Side-chain swaps in a minibinder against a bacterial ferredoxin

The target is a bacterial ferredoxin: MQHSSQHHTHGTTGMSPAMQACIEACGECHDVCLTTVQHCLQHGGQHVEPAHMTIMMDCVQICETAKDFMLRGSRLHAQVCRACAEVCEACAQSCEAIDDPDGAMRACADACRRCAQECRRMAQAA

The starting binder is a 64-residue minibinder: DLFRIIVEFFIKRLATDDAVLRMARRRLARGPDPGVERFYNELTEEVRELKRILRRIIRRHRRR

Modelled complex:
Amino acid sequence: MQHSSQHHTHGTTGMSPAMQACIEACGECHDVCLTTVQHCLQHGGQHVEPAHMTIMMDCVQICETAKDFMLRGSRLHAQVCRACAEVCEACAQSCEAIDDPDGAMRACADACRRCAQECRRMAQAA
Amino acid sequence: DLFRIIVEFFIKRLATDDAVLRMARRRLARGPDPGVERFYNELTEEVRELKRILRRIIRRHRRR
């Protein structure tokens, strides 16, 4: 028996599967990046280097913004998604540069790269 | 409406920043870290400035 997910109608009935996937990726990336900020604060040192923390906070913010533009049906969502993709790629690279014994930085980088891919697709489809 | 978008953006930004400030405070309660302390101080000043800018934007909008 399957209750997977998204057969029932939402208030966004006209939303394409591609946009729904992008929204989901942005939400996941936002949540993972914010959790990873807490991880970085716990470690200190290299994890809280200014350039790293800046791109982490940028990623948290741009992912939520892109999600909101898509959910609100803004005709400008593609422009925000283009910026989001660039920020997510930079964030992934920053996370990959940190020696991470427990895998949290790798998991964050993976979520960021998935989000960047979906955002690039959304930006190009416009 | 550009005003609504700007206000929503600032409100969400401030909510996130407040959460991150609490994370940093909890970490600093466990012991000093120069990097975390620098980050905390910088974000605190940023939040203060963002709140000031938002209040100006709201006041100027209401006058128009």

The site is mostly helical. In the binder's first helix, V20, M23 and A24 cover a nonpolar patch formed by target L34, V37, L41 and M57. On one side, binder F9 and R13 meet target Q61, and binder K12 pairs with target D68. On the other, binder R27 hydrogen-bonds to the backbone of target L41 and Q42. The binder's second helix reaches target L41, V48, P50 and M53.

All structures and changes in binding described here are computed rather than measured. Each variant is made from and compared with the parent sequence, the best design so far.

Following F9L+V20T, the binder is predicted to bind less tightly. F9 rests against target Q61 and T65, whereas leucine finds no steady contact. V20 fits against target V37 and M57, which the more polar threonine only grazes. Either loss could be responsible, and neither swap is kept.

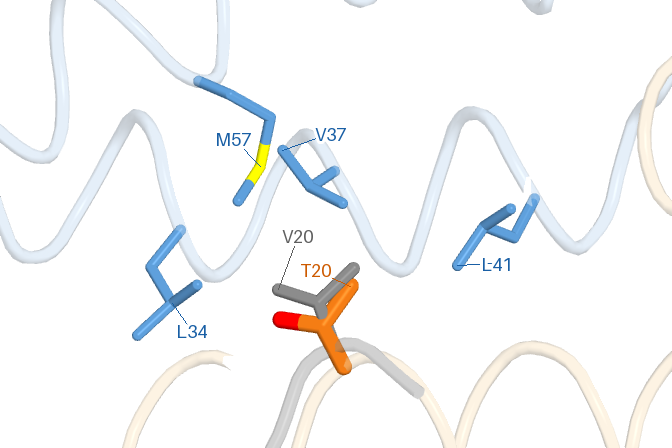
V20T beside target L34, V37, L41 and M57, with the old side chain gray, the new one orange and target residues blue. Here and below, any dashes link polar atoms that lie close in one sampled model; the discussion ignores those that don't recur across predictions.

D17P+G35D is predicted to be highly detrimental to binding. D35 gains a hydrogen bond to the backbone of target G45, but binder R27 loses its bond to the backbone of target Q42. Proline, which lacks a backbone amide hydrogen, may also distort the first helix. The parent sequence stands.

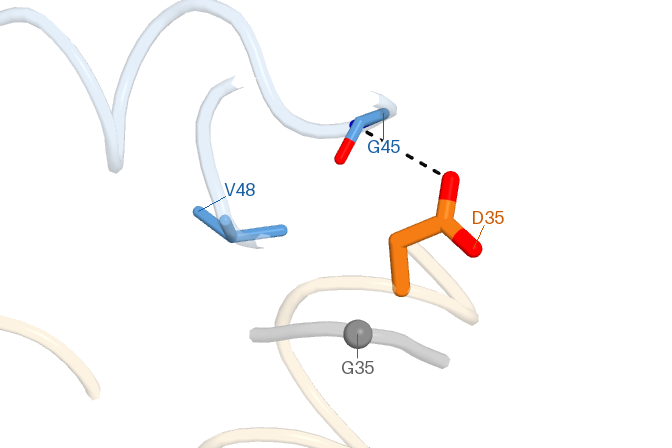
G35D with target G45 and V48.

Introducing T16L increases the predicted affinity. Threonine only brushes target L34 and V60, while leucine settles against M57 and V60, so a longer, nonpolar side chain seems to fill this space better. Binder R13 also gains a salt bridge to target D58, and binder L43 reaches target M57. This variant becomes the parent sequence.

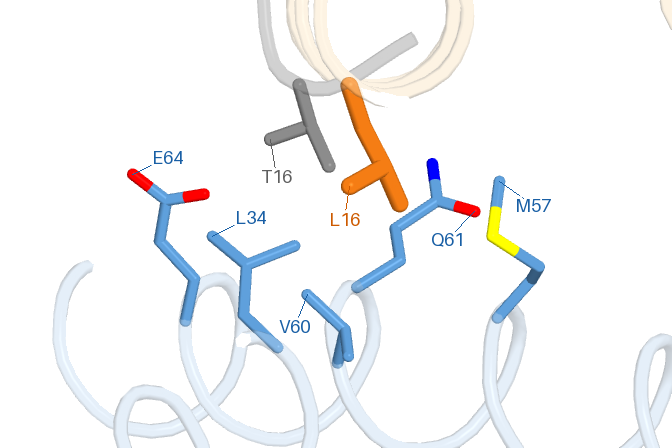
T16L with target L34, M57, V60, Q61 and E64.

The modelled interface after I5E is about as stable as before. Glutamate trades a glancing contact with target F69 for a salt bridge to target R72. Surface salt bridges often give little net gain, because both charges are already well solvated by water. The swap is not adopted here.

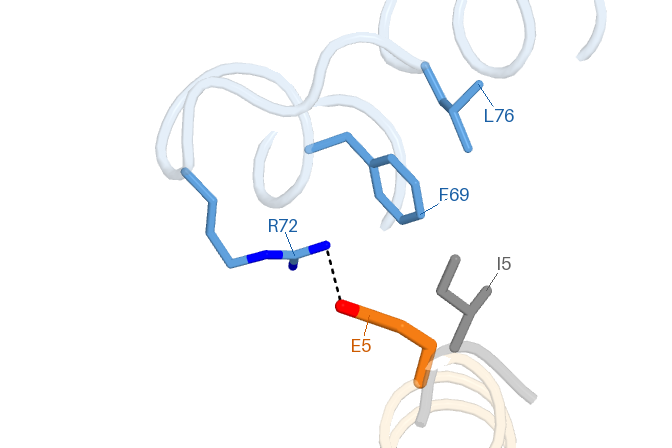
I5E with target F69, R72 and L76.

Following E42N, the binder is expected to bind about as tightly as the parent sequence, which is retained. Binder E42 only skims target P50 and asparagine makes no lasting contact, so there appears to be little to lose.

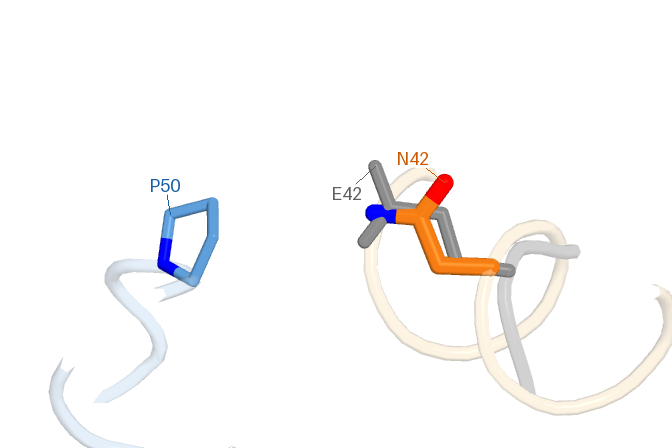
E42N with target P50.

R26D is predicted to be neutral for binding and is not kept. Neither side chain engages the target steadily, which probably explains why even a charge reversal is tolerated.

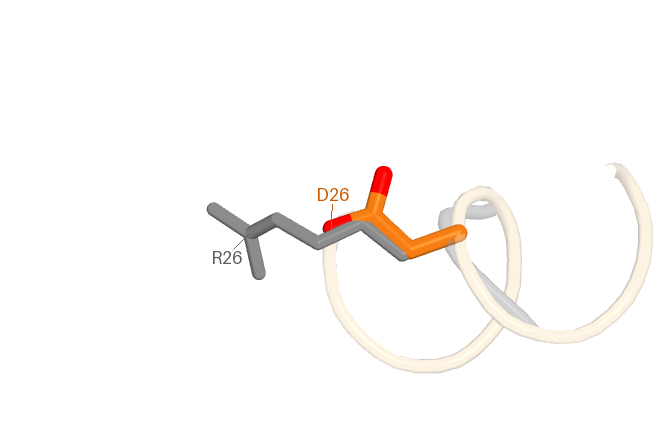
R26D, with no target residue near enough to draw.

Introducing M23E sharply decreases the predicted affinity. Methionine spans target L34, Q38 and L41, but glutamate holds only Q38. A carboxylate is a poor partner for the two leucines, and a new salt bridge from binder R38 to target E49 evidently does not compensate. M23 stays.

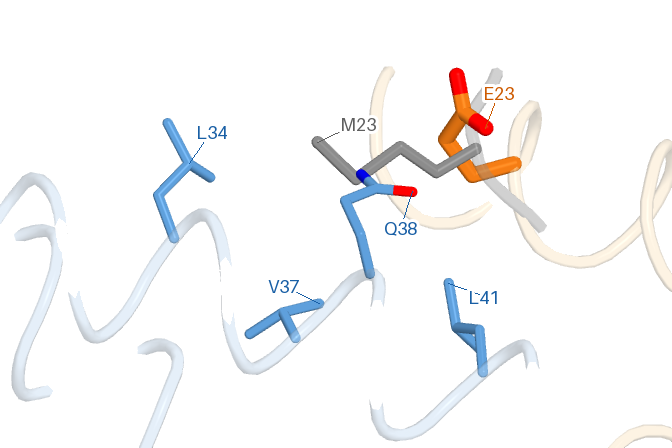
M23E with target L34, V37, Q38 and L41.

The interface after R4P+I5E is predicted to be more stable. E5 now lies against target F69, while binder position 4 makes no steady contact as either arginine or proline. Since I5E alone is neutral, the proline seems to matter, by itself or together with E5. Proline is often accommodated at the start of a helix and may adjust that end, although the contacts do not establish this. Both swaps enter the parent sequence.

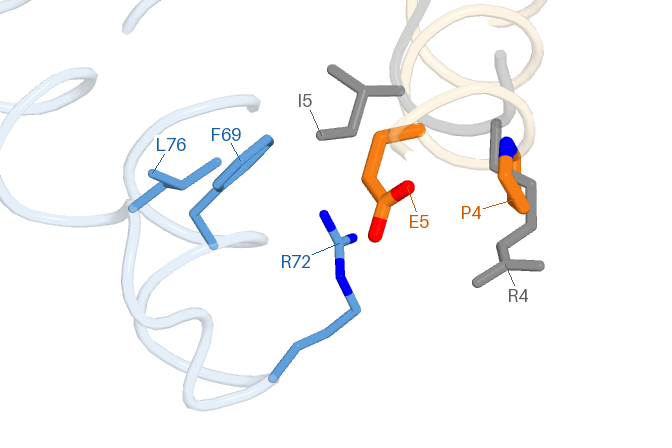
R4P+I5E with target F69, R72 and L76.

Following R13N+A24L, the binder is predicted to bind far less tightly, and it cannot be placed reliably on the target. In the parent sequence, R13 bonds to target D58 and Q61, and A24 sits against target L41. Asparagine may be too short for the first role, or leucine too large for the second. Both are discarded.

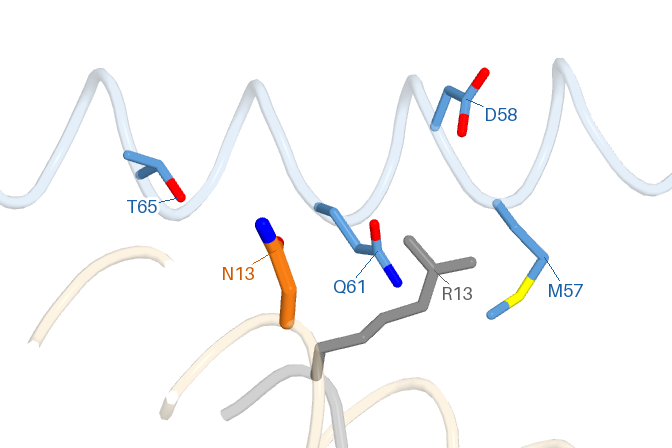
R13N with target M57, D58, Q61 and T65.

Applied to the parent sequence, L2V+E8V+R27G is predicted to be detrimental to binding. V2 loses the contact with target L76, and V8 loses the salt bridge to target R72, though it also removes a like charge near target D68. G27 gives up arginine's packing and backbone hydrogen bonds at target L41 and Q42. The cost cannot be divided among the three, and none is kept.

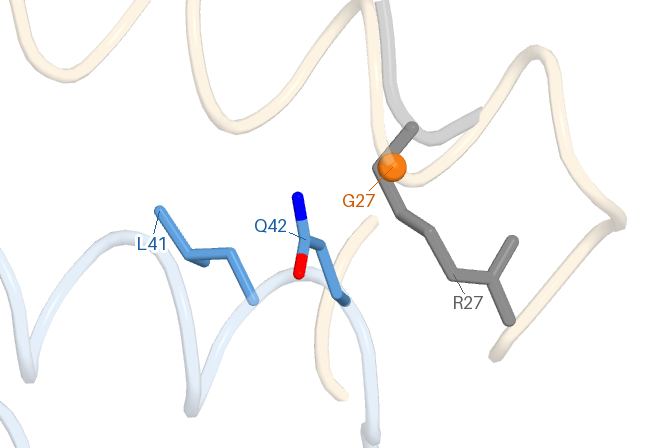
R27G with target L41 and Q42.

Introducing E8H+L16F+R27L greatly lowers the computed affinity and leaves the binding geometry uncertain. The swaps replace E8, which pairs with target R72, L16, which fits against target M57 and V60, and R27, whose hydrogen bonds a leucine side chain cannot supply. Any of them could contribute, and the parent sequence is unchanged.

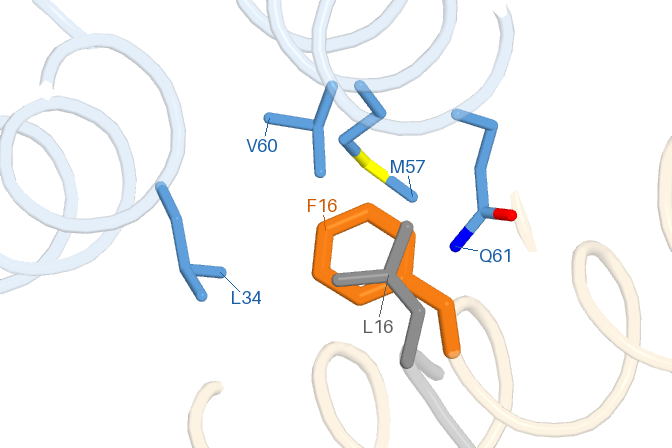
L16F with target L34, M57, V60 and Q61.

The modelled interface after R13Q+D33L+G35D is far less stable. Q13 keeps a hydrogen bond to target Q61 but lacks the charge to pair with target D58. L33, in the binder's loop, stays as marginal as the aspartate it replaces. D35 again bonds to the backbone of target G45, while binder R27 lets go of target L41. Both variants containing G35D thus disturb R27, although neither isolates the swap. All three swaps are dropped.

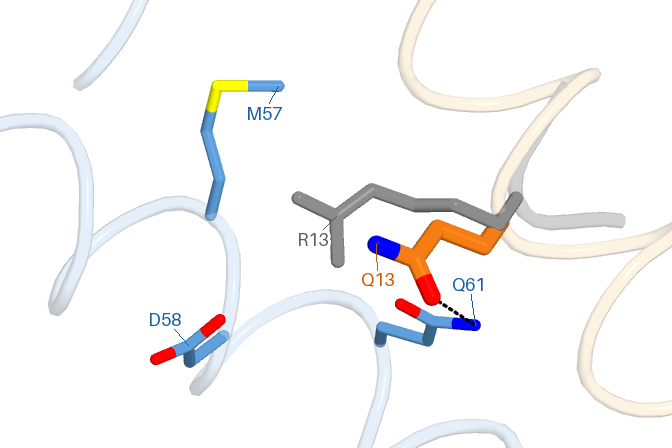
R13Q with target M57, D58 and Q61.

Following R13A+L16F+R30P, the binder is expected to bind much less tightly, with no dependable bound arrangement. Alanine cannot reproduce R13's bonds to target D58 and Q61, phenylalanine adds bulk near target M57 and V60, and proline removes the R30 side chain that bonds to target Q42. These are possible causes only, and the variant is set aside.

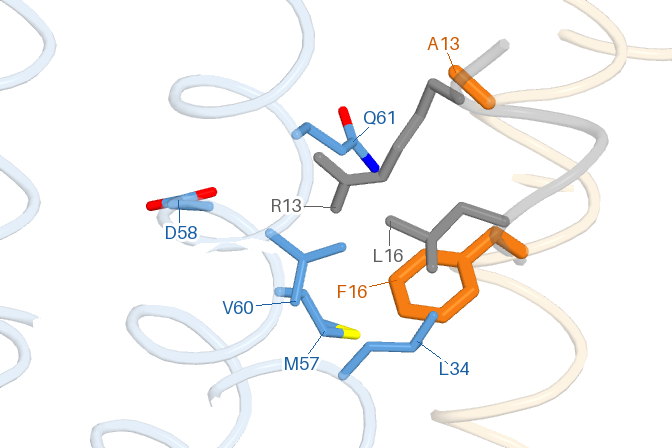
R13A+L16F with target L34, M57, D58, V60 and Q61.

Applied alone, L16F is predicted to be highly detrimental to binding. The ring still meets target M57 and V60 and even adds L34, but binder M23 loses target L34, binder A24 loses target L41, and binder K12 loses a salt bridge to target E64. The bulkier residue probably pushes its helix out of position. It may also account for part of the loss in the two earlier variants containing it. L16 stays.

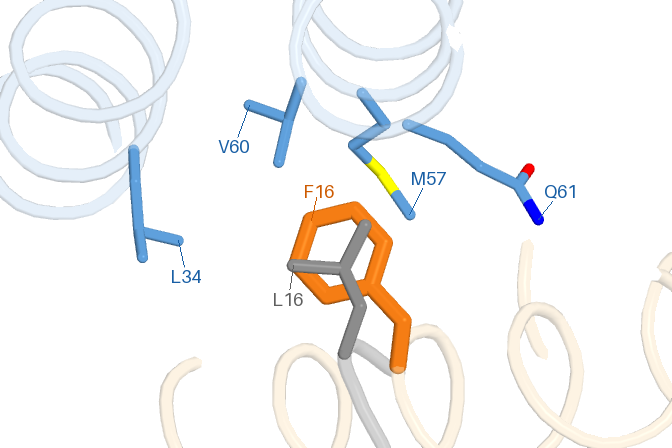
L16F with target L34, M57, V60 and Q61.

Introducing F9I+D17N+E42D raises the predicted affinity. I9 keeps a backbone hydrogen bond with target Q61 and shifts its packing from Q61 to T65. N17 only grazes target M57, as aspartate does, and binder position 42 still has no steady partner. Target L41 gains a contact with binder V36 and loses one with binder M23. The bridge from binder K12 to target E64 is lost here too, so it seems dispensable. These changes do not clearly explain the gain, and all three swaps are carried forward together.

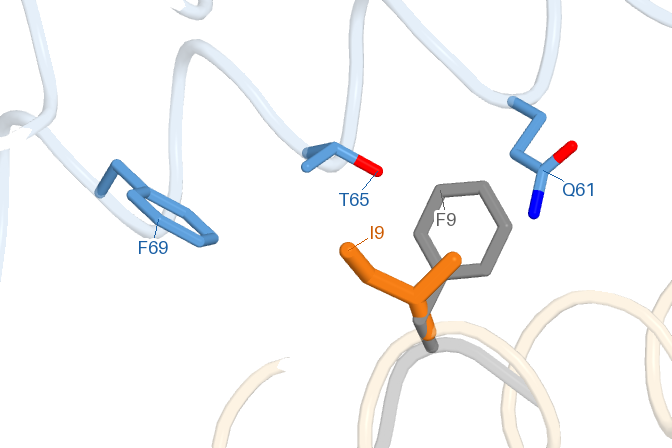
F9I with target Q61, T65 and F69.

The interface after R38L is predicted to be about as stable as before. Leucine has less contact with target P50 than arginine does, while binder M23 regains target L41. The two effects may be small or may cancel, and the parent sequence keeps R38.

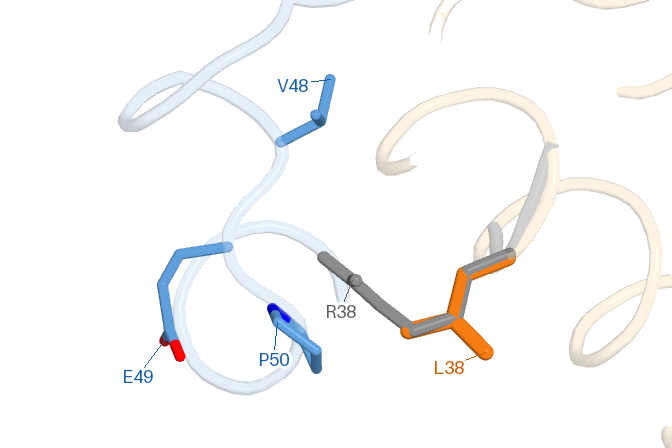
R38L with target V48, E49 and P50.

The best design overall carries R4P+I5E+F9I+T16L+D17N+E42D. Its interface is modelled with confidence, and it is predicted to bind far better than the starting binder.

Its sequence is: DLFPEIVEIFIKRLALNDAVLRMARRRLARGPDPGVERFYNDLTEEVRELKRILRRIIRRHRRR

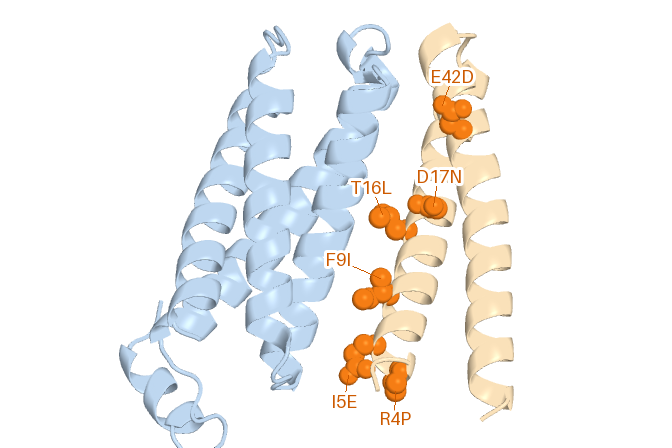
The final complex, with the target pale blue, the binder pale orange and side chains that differ from the start as orange spheres.

For this target, the predictions favor a nonpolar core of well-matched size over target L34, V37, L41, M57 and V60. The clearest preferences are for leucine at binder position 16, over both threonine and phenylalanine, and for methionine over glutamate at 23. Binder V20 and A24, with V36, F39 and L43 from the second helix, complete the core.

Around it, the favored designs keep long, positively charged side chains: binder R13 for target D58 and Q61, binder K12 for target D68, and binder R27 for the backbone of target L41 and Q42. This evidence is less direct, since the arginines are changed only in combinations and K12 is never changed. Binder P4 with E5 is favored as a pair, and I9 with N17 and D42 as a set, while positions 26, 38 and 42 tolerate the swaps tried. The predictions argue against an aromatic ring at binder position 16 and a negative charge at 23 and, less certainly, against aspartate at 35 or proline well inside the first helix.